# Reading a minibinder interface on a winged helix protein

The surface this binder covers is a largely hydrophobic stretch of helices, rich in leucine and alanine and bordered by loops with charged side chains. It belongs to a winged helix DNA-binding domain-containing protein from Amycolatopsis, possibly a single domain of that protein.

Target sequence: MTAAERPAVPTFQRELDPLLLQPIRLLAMCLLADMRWSDDLTLARALRVHPRSCAVHTDHLRAAGYVEIRAYCRRTKLRLTPLGLDRLTEHVTALHRVADTAAQLISARRAEVQPPVCDSRSDEPLKPA

Starting binder sequence: GDDDDDFFFFFFFISNPDGLEAFSLFLEFLWAIIQQIIKQRKNPNYKVDEKELEKFLKEFKKAAKNNPFLAYYTKQLDVLLDFIIERSSS

Here is the predicted structure of the unmutated complex.
């Protein structure tokens, strides 16, 4: 269980999206994951951010093609695109892989300090891929 | 920039064993939401499993309890869960 044999090609290089490493943008996409139209002020309230800050984040998402924004009669509505849902799913999956790798490294360090008294069965598939 | 501070936030989770547990529960929560929304889109009669989502959020709050930085996000996740449940019931 050595990290040196794995991190030569970090899994996040191709699947992590820098736009979604920002928590507000990640949560915004999760709120829009049903691909329904949502009012921009309602979204800002749910995210607990100022509407102006929310608009900056959602404009980044629009520019990437992850959300569609429409203005109608002084109202702005947003909807996640199919591309946005795919990228959200890939990003969260990649975060899981990074977290799994970190957990294995931490477990390996604890095992080095812990006396090997008995061989406990691995109950979970946390082995490195 | 403000984006740089957010990147340090995520890396802090990964580099700390106690933060890693909370981060893993945060990811399980997001993954469960995404999967249930996808299932509901494919089958409109599918109902979101509120107990499962509440379980993950409760475990995250427990893991984040002694870290004020992580605990800050519990309010945002509460509102997120309420929002998703409300929309899935319409």
């Amino acid at each position: 269980m050595t990290a040196a044999e794995r991190p030569a090609v970090p899994t996040f290089q191709r699947e992590l999206d820098p736009l979604l490493l920002q928590p507000i943008r990640l949560l915004a996409m999760c709120l829009l994951a049903d691909m329904r139209w949502s009012d921009d002020l309602t979204l800002a309230r749910a995210l607990r951010v100022h509407p102006r800050s929310c608009a900056v984040h959602t404009d980044h998402l629009r520019a990437a093609g992850y959300v569609e924004i429409r203005a109608y009669c002084r109202r702005t509505k947003l909807r996640l695109t199919p591309l946005g849902l795919d990228r959200l799913t890939e990003h969260v999956t990649a975060l899981h892989r990074v977290a799994d790798t970190a957990a294995q490294l931490i477990s390996a360090r604890r095992a080095e300090v812990q006396p090997p008294v008995c061989d406990s069965r691995s109950d979970e598939p946390l082995k490195p891929a | 920039g403000d984006d740089d501070d957010d990147f340090f936030f995520f890396f802090f989770f990964i580099s700390n064993p106690d933060g890693l547990e909370a981060f893993s529960l945060f990811l399980e929560f997001l993954w469960a939401i995404i999967q249930q929304i996808i299932k509901q889109r494919k089958n409109p009669n599918y109902k979101v499993d509120e107990k499962e989502l509440e379980k993950f959020l409760k475990e995250f709050k427990k893991a984040a309890k002694n870290n004020p930085f992580l605990a800050y996000y519990t309010k945002q996740l509460d509102v997120l869960l309420d929002f998703i449940i409300e929309r899935s019931s319409s």

The 90-residue binder makes contact mainly through its second and fourth helices. All structures here are modeled, so every effect on binding is a prediction, not a measurement. Each design is made from, and compared with, the best so far, called the working design.

## 1. Position 41

The change is R to H at position 41, where arginine on the second helix rests against target M35. The design is predicted to bind much worse and is dropped. No reliable pose emerges, though histidine may simply lack the reach to cover that methionine.

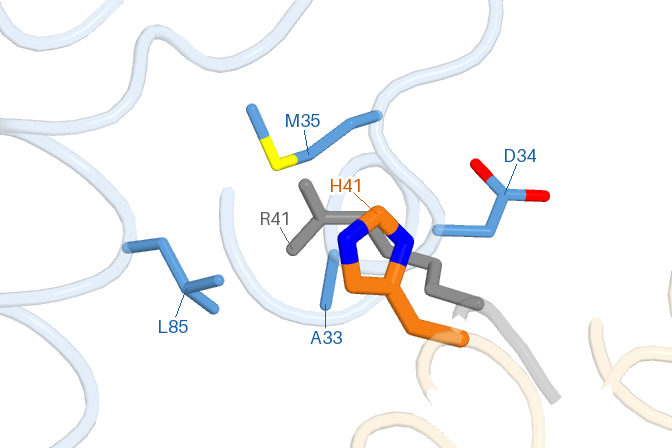
R to H at position 41 near target A33, D34 and M35, with the old side chain gray, the new one orange and target residues blue. Each close-up shows one of several predicted models, with close polar atoms joined by dashes; the description keeps to bonds found in a majority of the models.

## 2. Positions 41 and 80

R to V at position 41 accompanies L to Q at position 80, whose leucine on the fourth helix touches target L31. Predicted binding is greatly reduced, and both changes are discarded. The placement is uncertain, and either a shorter side chain at 41 or a polar one at 80 could be responsible.

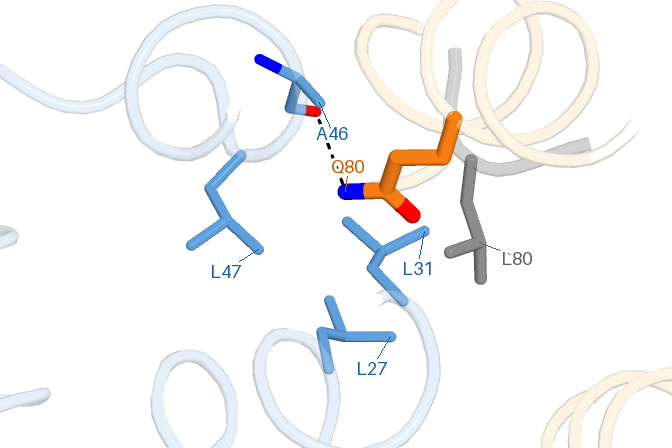
L to Q at position 80, beside target L27, L31, A46 and L47.

## 3. Position 73

Y to F at position 73 alters a ring lying against target P23. Predicted binding is essentially unchanged, so the working design stands. Phenylalanine keeps the contact, suggesting that the hydroxyl contributes little.

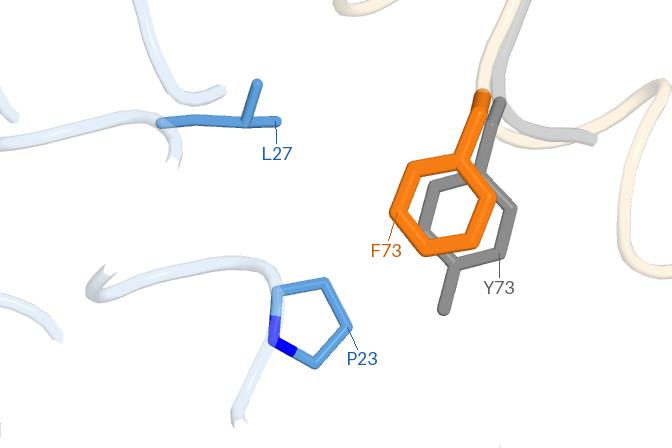
Y to F at position 73, with target P23 and L27.

## 4. Positions 77 and 80

L to Q at position 77 and L to Q at position 80 replace leucines that graze target L27 and contact target L31, respectively. This is a much poorer predicted binder, with no dependable pose, and is set aside. Burying polar amides against leucines is probably costly, although neither change is tested alone.

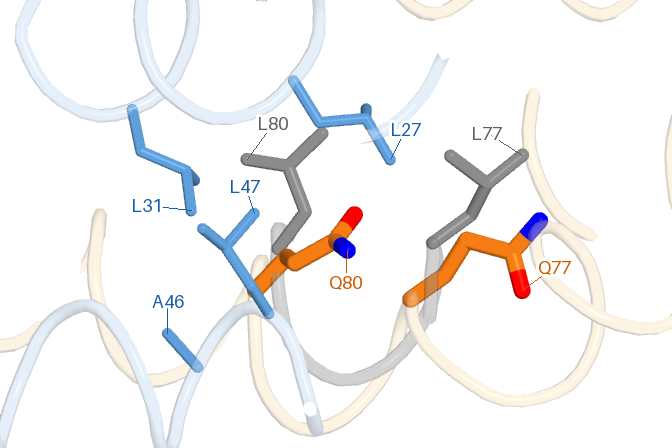
L to Q at positions 77 and 80, near target L27, L31, A46 and L47.

## 5. Position 34

I to M at position 34 replaces a side chain nestled against target L88 and V92. The design is predicted to bind worse and is not kept. Methionine touches target L88 and T89, while other second-helix contacts with target L27, C30 and A99 disappear. The longer side chain may unseat the helix.

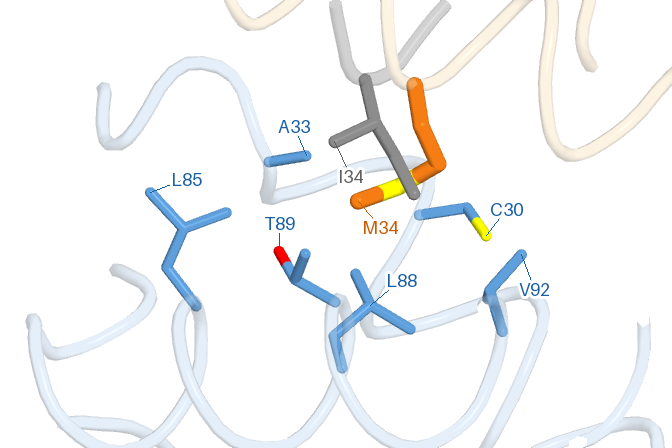
I to M at position 34, among target C30, L88, T89 and V92.

## 6. Positions 9 and 41

F to M at position 9, which has no stable target contact, comes with R to Q at position 41, next to target M35. Predicted binding is reduced, and the pair is dropped. M9 makes no lasting contact either, while Q41 hydrogen-bonds to the backbone of target A33 but leaves M35. As every replacement of R41 has fared badly, its long side chain probably matters.

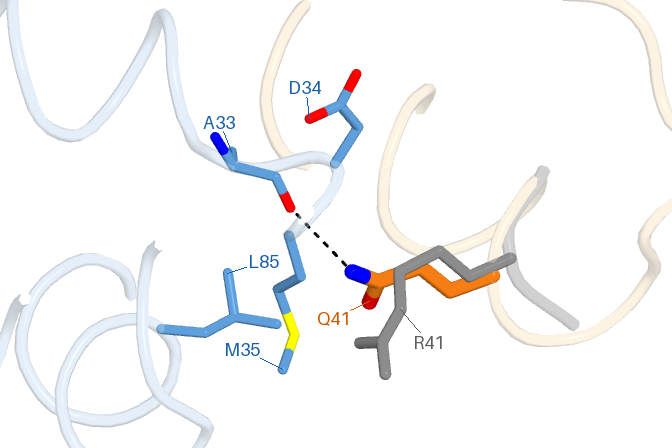
R to Q at position 41, near target A33, D34 and M35.

## 7. Positions 3 and 76

D to N at position 3 alters a loop residue that brushes target Q22, and Q to T at position 76 alters one lying against target R48. Predicted binding is improved, and this becomes the working design. N3 has no steady partner, T76 meets target L47, and binder D6 gains a salt bridge with target R25. Compact threonine may fit better here, but either change could supply the gain.

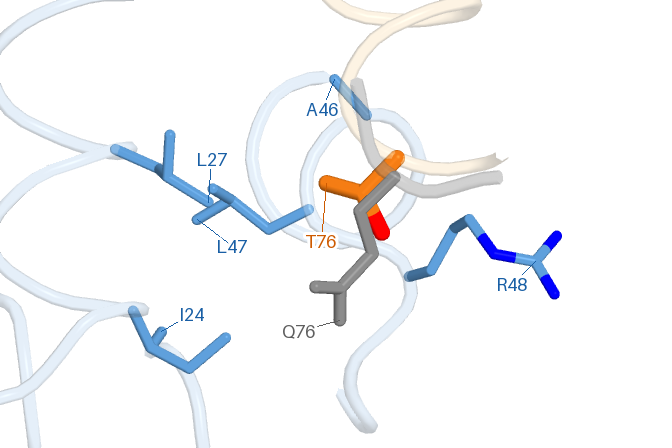
Q to T at position 76, with target A46, L47 and R48.

## 8. Positions 34 and 76

I to M at position 34, against target L88 and V92, is paired with T to F at position 76, against target L47. The design is predicted to bind much worse and is discarded. It has no trustworthy pose. M34 was already unfavorable alone, and a ring at 76 may add crowding.

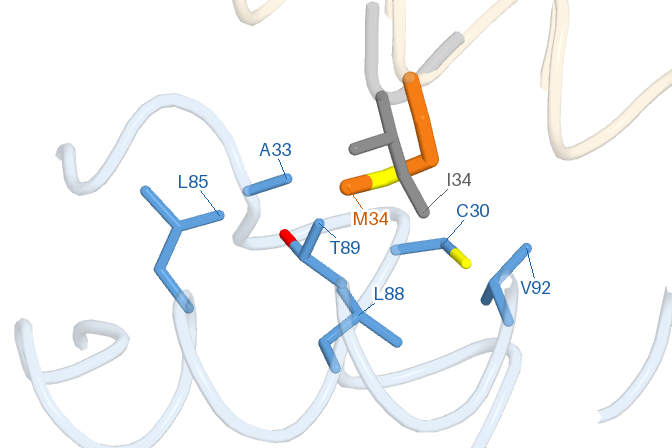
I to M at position 34, near target L85, L88 and V92.

## 9. Position 37

I to Q at position 37 replaces a hydrophobic residue lying on target A33 and D34. This is a much better predicted binder and becomes the working design. Glutamine retains that packing and adds a hydrogen bond to the backbone of target C30, while the binder's fourth helix gains contacts with target L31, A46 and R48. Where a target helix gives way to a loop, an amide can satisfy exposed backbone as isoleucine cannot, which likely explains the gain.

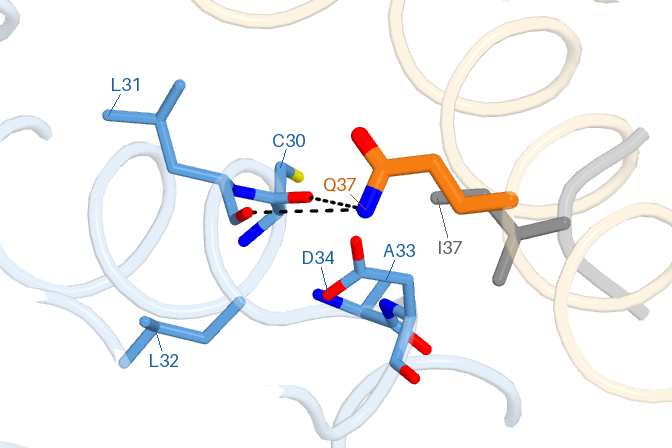
I to Q at position 37, beside target C30, A33 and D34.

## 10. Positions 13 and 87

F to M at position 13, which has no regular target partner, joins R to E at position 87. That arginine forms a salt bridge with target D34 and hydrogen bonds with target R36 and S38. Predicted binding is reduced, so neither change is kept. M13 stays unengaged, while E87 loses those bonds and puts negative charge near target D34, the likelier cause.

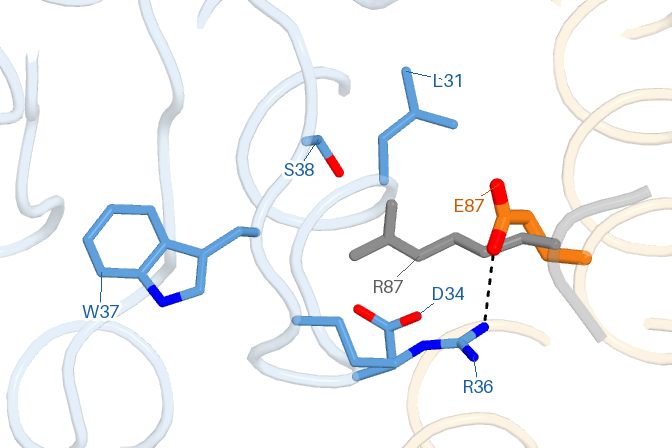
R to E at position 87, near target D34, R36 and S38.

## 11. Positions 31 and 83

W to S at position 31 removes a ring from target T89 and V92, and F to T at position 83 removes one from target L31, T42 and A46. The design is predicted to bind better and is the new working design. S31 hydrogen-bonds to target H96, and T83 still touches target L31 and A46. Smaller side chains may let the helices settle, though their separate contributions are unknown.

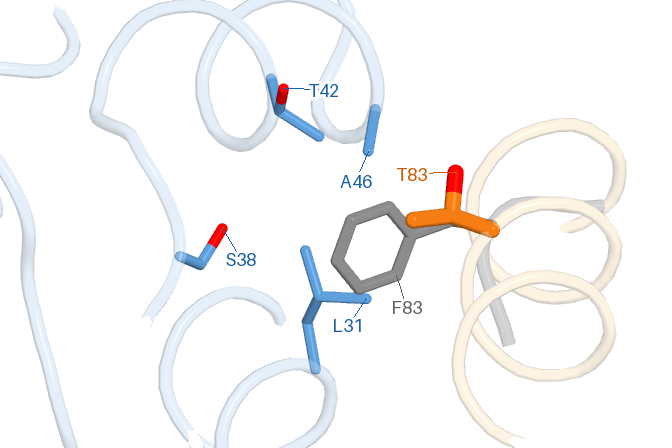
F to T at position 83, with target L31, T42 and A46.

## 12. Positions 75 and 79

K to A at position 75, beside target R48, comes with V to I at position 79, against target A46 and R48. Predicted binding is about the same, and the working design stays. Both new residues keep those partners. Removing a positive charge near arginine might be expected to help, but no net benefit appears.

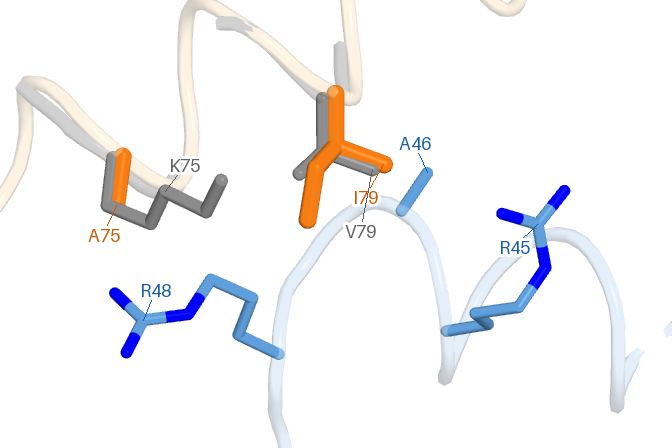
K to A at position 75 and V to I at position 79, near target A46 and R48.

## 13. Positions 9 and 87

F to V at position 9, now touching target P23, accompanies R to H at position 87, which bonds to target D34 and R36. The result is a much poorer predicted binder and is dropped. V9 loses its contact. H87 hydrogen-bonds to target D34 but lacks the salt bridge and the backbone bonds with R36. Losses at either position could contribute.

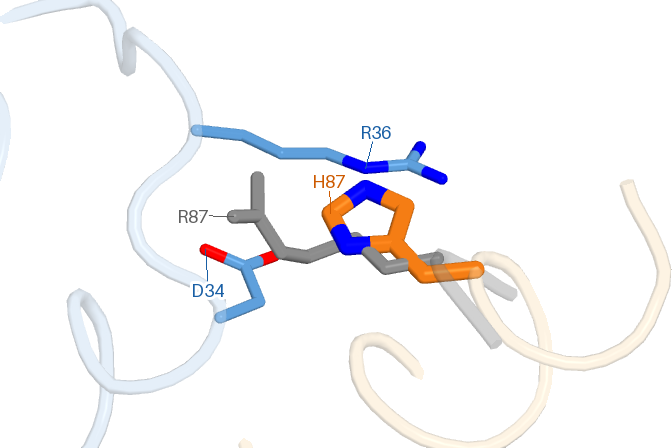
R to H at position 87 near target D34 and R36, with the old binder superimposed on the new pose.

## 14. Position 76

T to I at position 76 enlarges the residue touching target L47. It is predicted to bind worse, so threonine stays. Isoleucine reaches target L47 and R48, but binder T83 leaves target A46 and binder I84 leaves target L31. Extra bulk may push the fourth helix away, consistent with the larger residues seen here earlier.

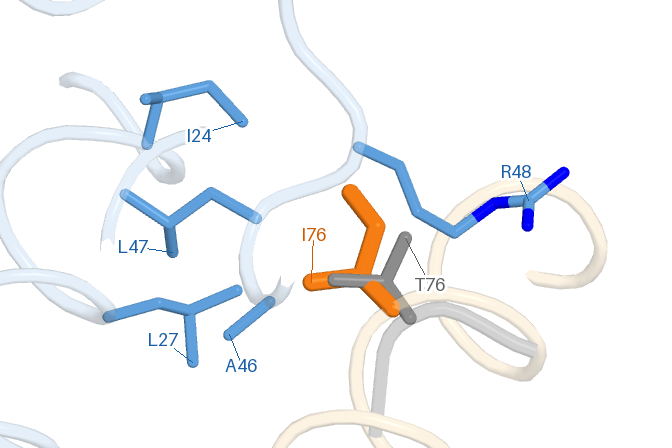
T to I at position 76, beside target A46, L47 and R48.

## 15. Position 17

P to E at position 17 alters a residue without consistent target contact. Predicted binding is effectively unchanged, and proline stays. Glutamate forms a salt bridge with target R110, but such peripheral pairs compete with water and may add little.

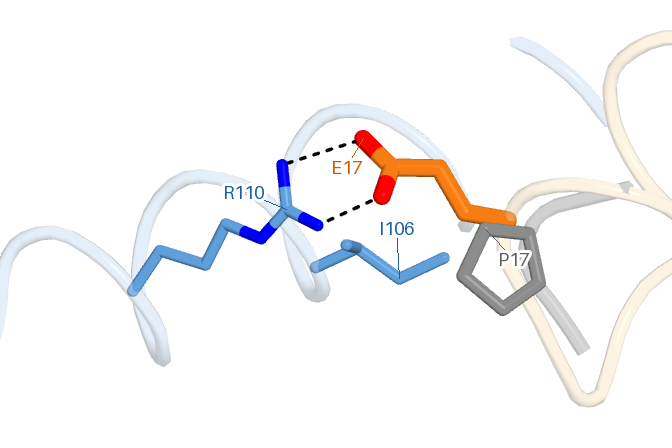
P to E at position 17, with target I106 and R110.

## 16. Positions 10 and 80

F to L at position 10, against target L21 and L95, joins L to Y at position 80, against target L27 and L31. Predicted binding holds level, so neither is adopted. L10 retains only target L95. Y80 keeps both partners, hydrogen-bonds to their backbone and reaches target A46 and L47. The site seems to accept a ring, though gains and losses may cancel.

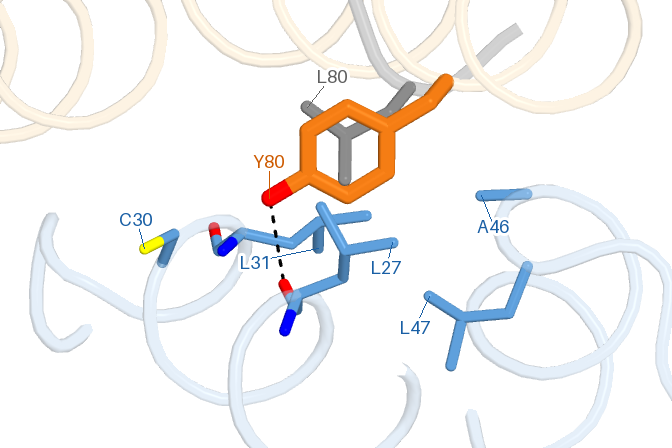
L to Y at position 80, among target L27, L31, A46 and L47.

## 17. Positions 23 and 75

F to Y at position 23, on target L95 and A99, comes with K to F at position 75, beside target R48. This poorer predicted binder is not kept. Y23 only skims target L95, while F75 still meets R48. A hydroxyl on a nonpolar patch is a plausible cause, but the pairing leaves this open.

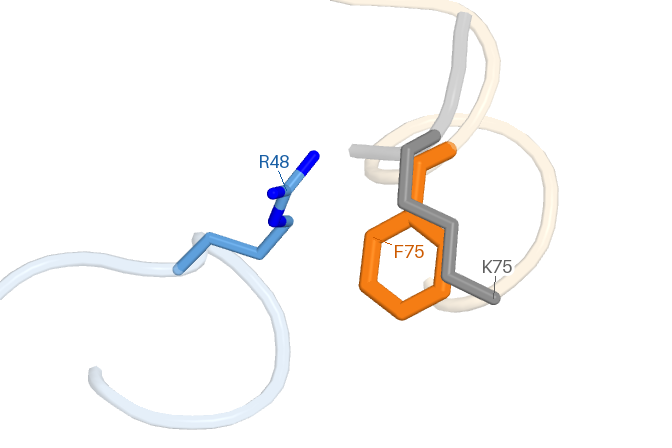
K to F at position 75, beside target R48.

## 18. Positions 28 and 80

E to K at position 28, which grazes target H96, accompanies L to M at position 80, against target L27 and L31. Predicted binding is about the same, and the working design stands. K28 remains marginal, while M80 keeps both contacts and adds target C30. Methionine presumably preserves the hydrophobic character that glutamine lacked.

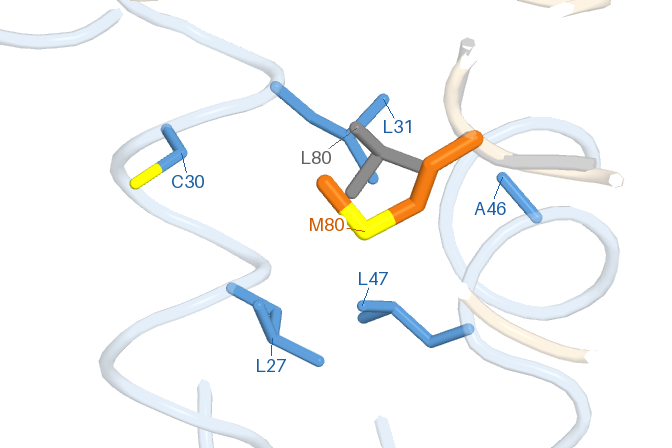
L to M at position 80, near target L27, C30 and L31.

## 19. Position 75

K to H at position 75 replaces the lysine beside target R48. Predicted binding is essentially unchanged, so lysine stays. Histidine makes the same contact, suggesting a fairly tolerant position.

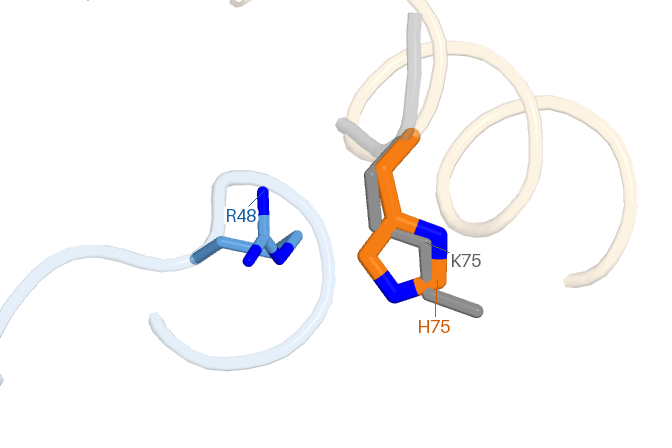
K to H at position 75, with target R48.

## What this target wants from a binder

The best is design 11, which carries N3, S31, Q37, T76 and T83. It has a confidently modeled interface and is predicted to bind much better than the start.

Final binder sequence: GDNDDDFFFFFFFISNPDGLEAFSLFLEFLSAIIQQQIKQRKNPNYKVDEKELEKFLKEFKKAAKNNPFLAYYTKTLDVLLDTIIERSSS

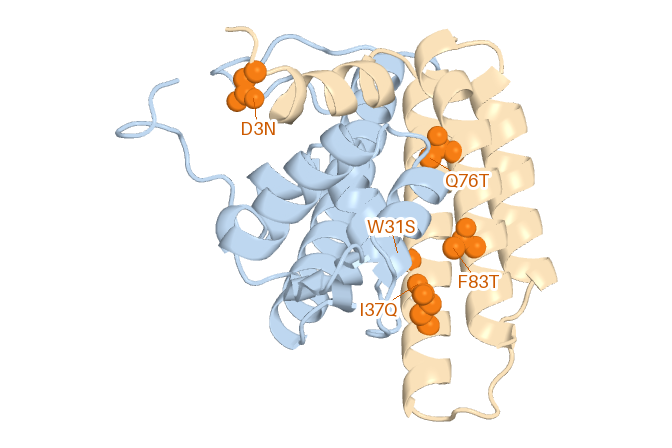
The final complex, with the target pale blue, the binder pale orange and side chains that differ from the start as orange spheres.

The predictions favor a hydrophobic core. Binder L20, F23 and L27 cover the target helix from L95 to A103, while binder F26, L30, I34, L77 and L80 meet target L26, L27, C30, L31 and L88. Position 34 prefers isoleucine to methionine. Position 80 accepts leucine, methionine or tyrosine, whereas designs with glutamine there fare badly.

Along the target loop, the predictions favor glutamine at 37 for its backbone hydrogen bond, arginine at 41 against target M35, and arginine at 87 for target D34 and R36. They also favor compact residues elsewhere: threonine at 76, and serine at 31 together with threonine at 83.

They argue against replacing either arginine, adding bulk at 76 or burying glutamine among the target's leucines. Extra contacts alone, such as the peripheral salt bridge from position 17, need not improve predicted binding.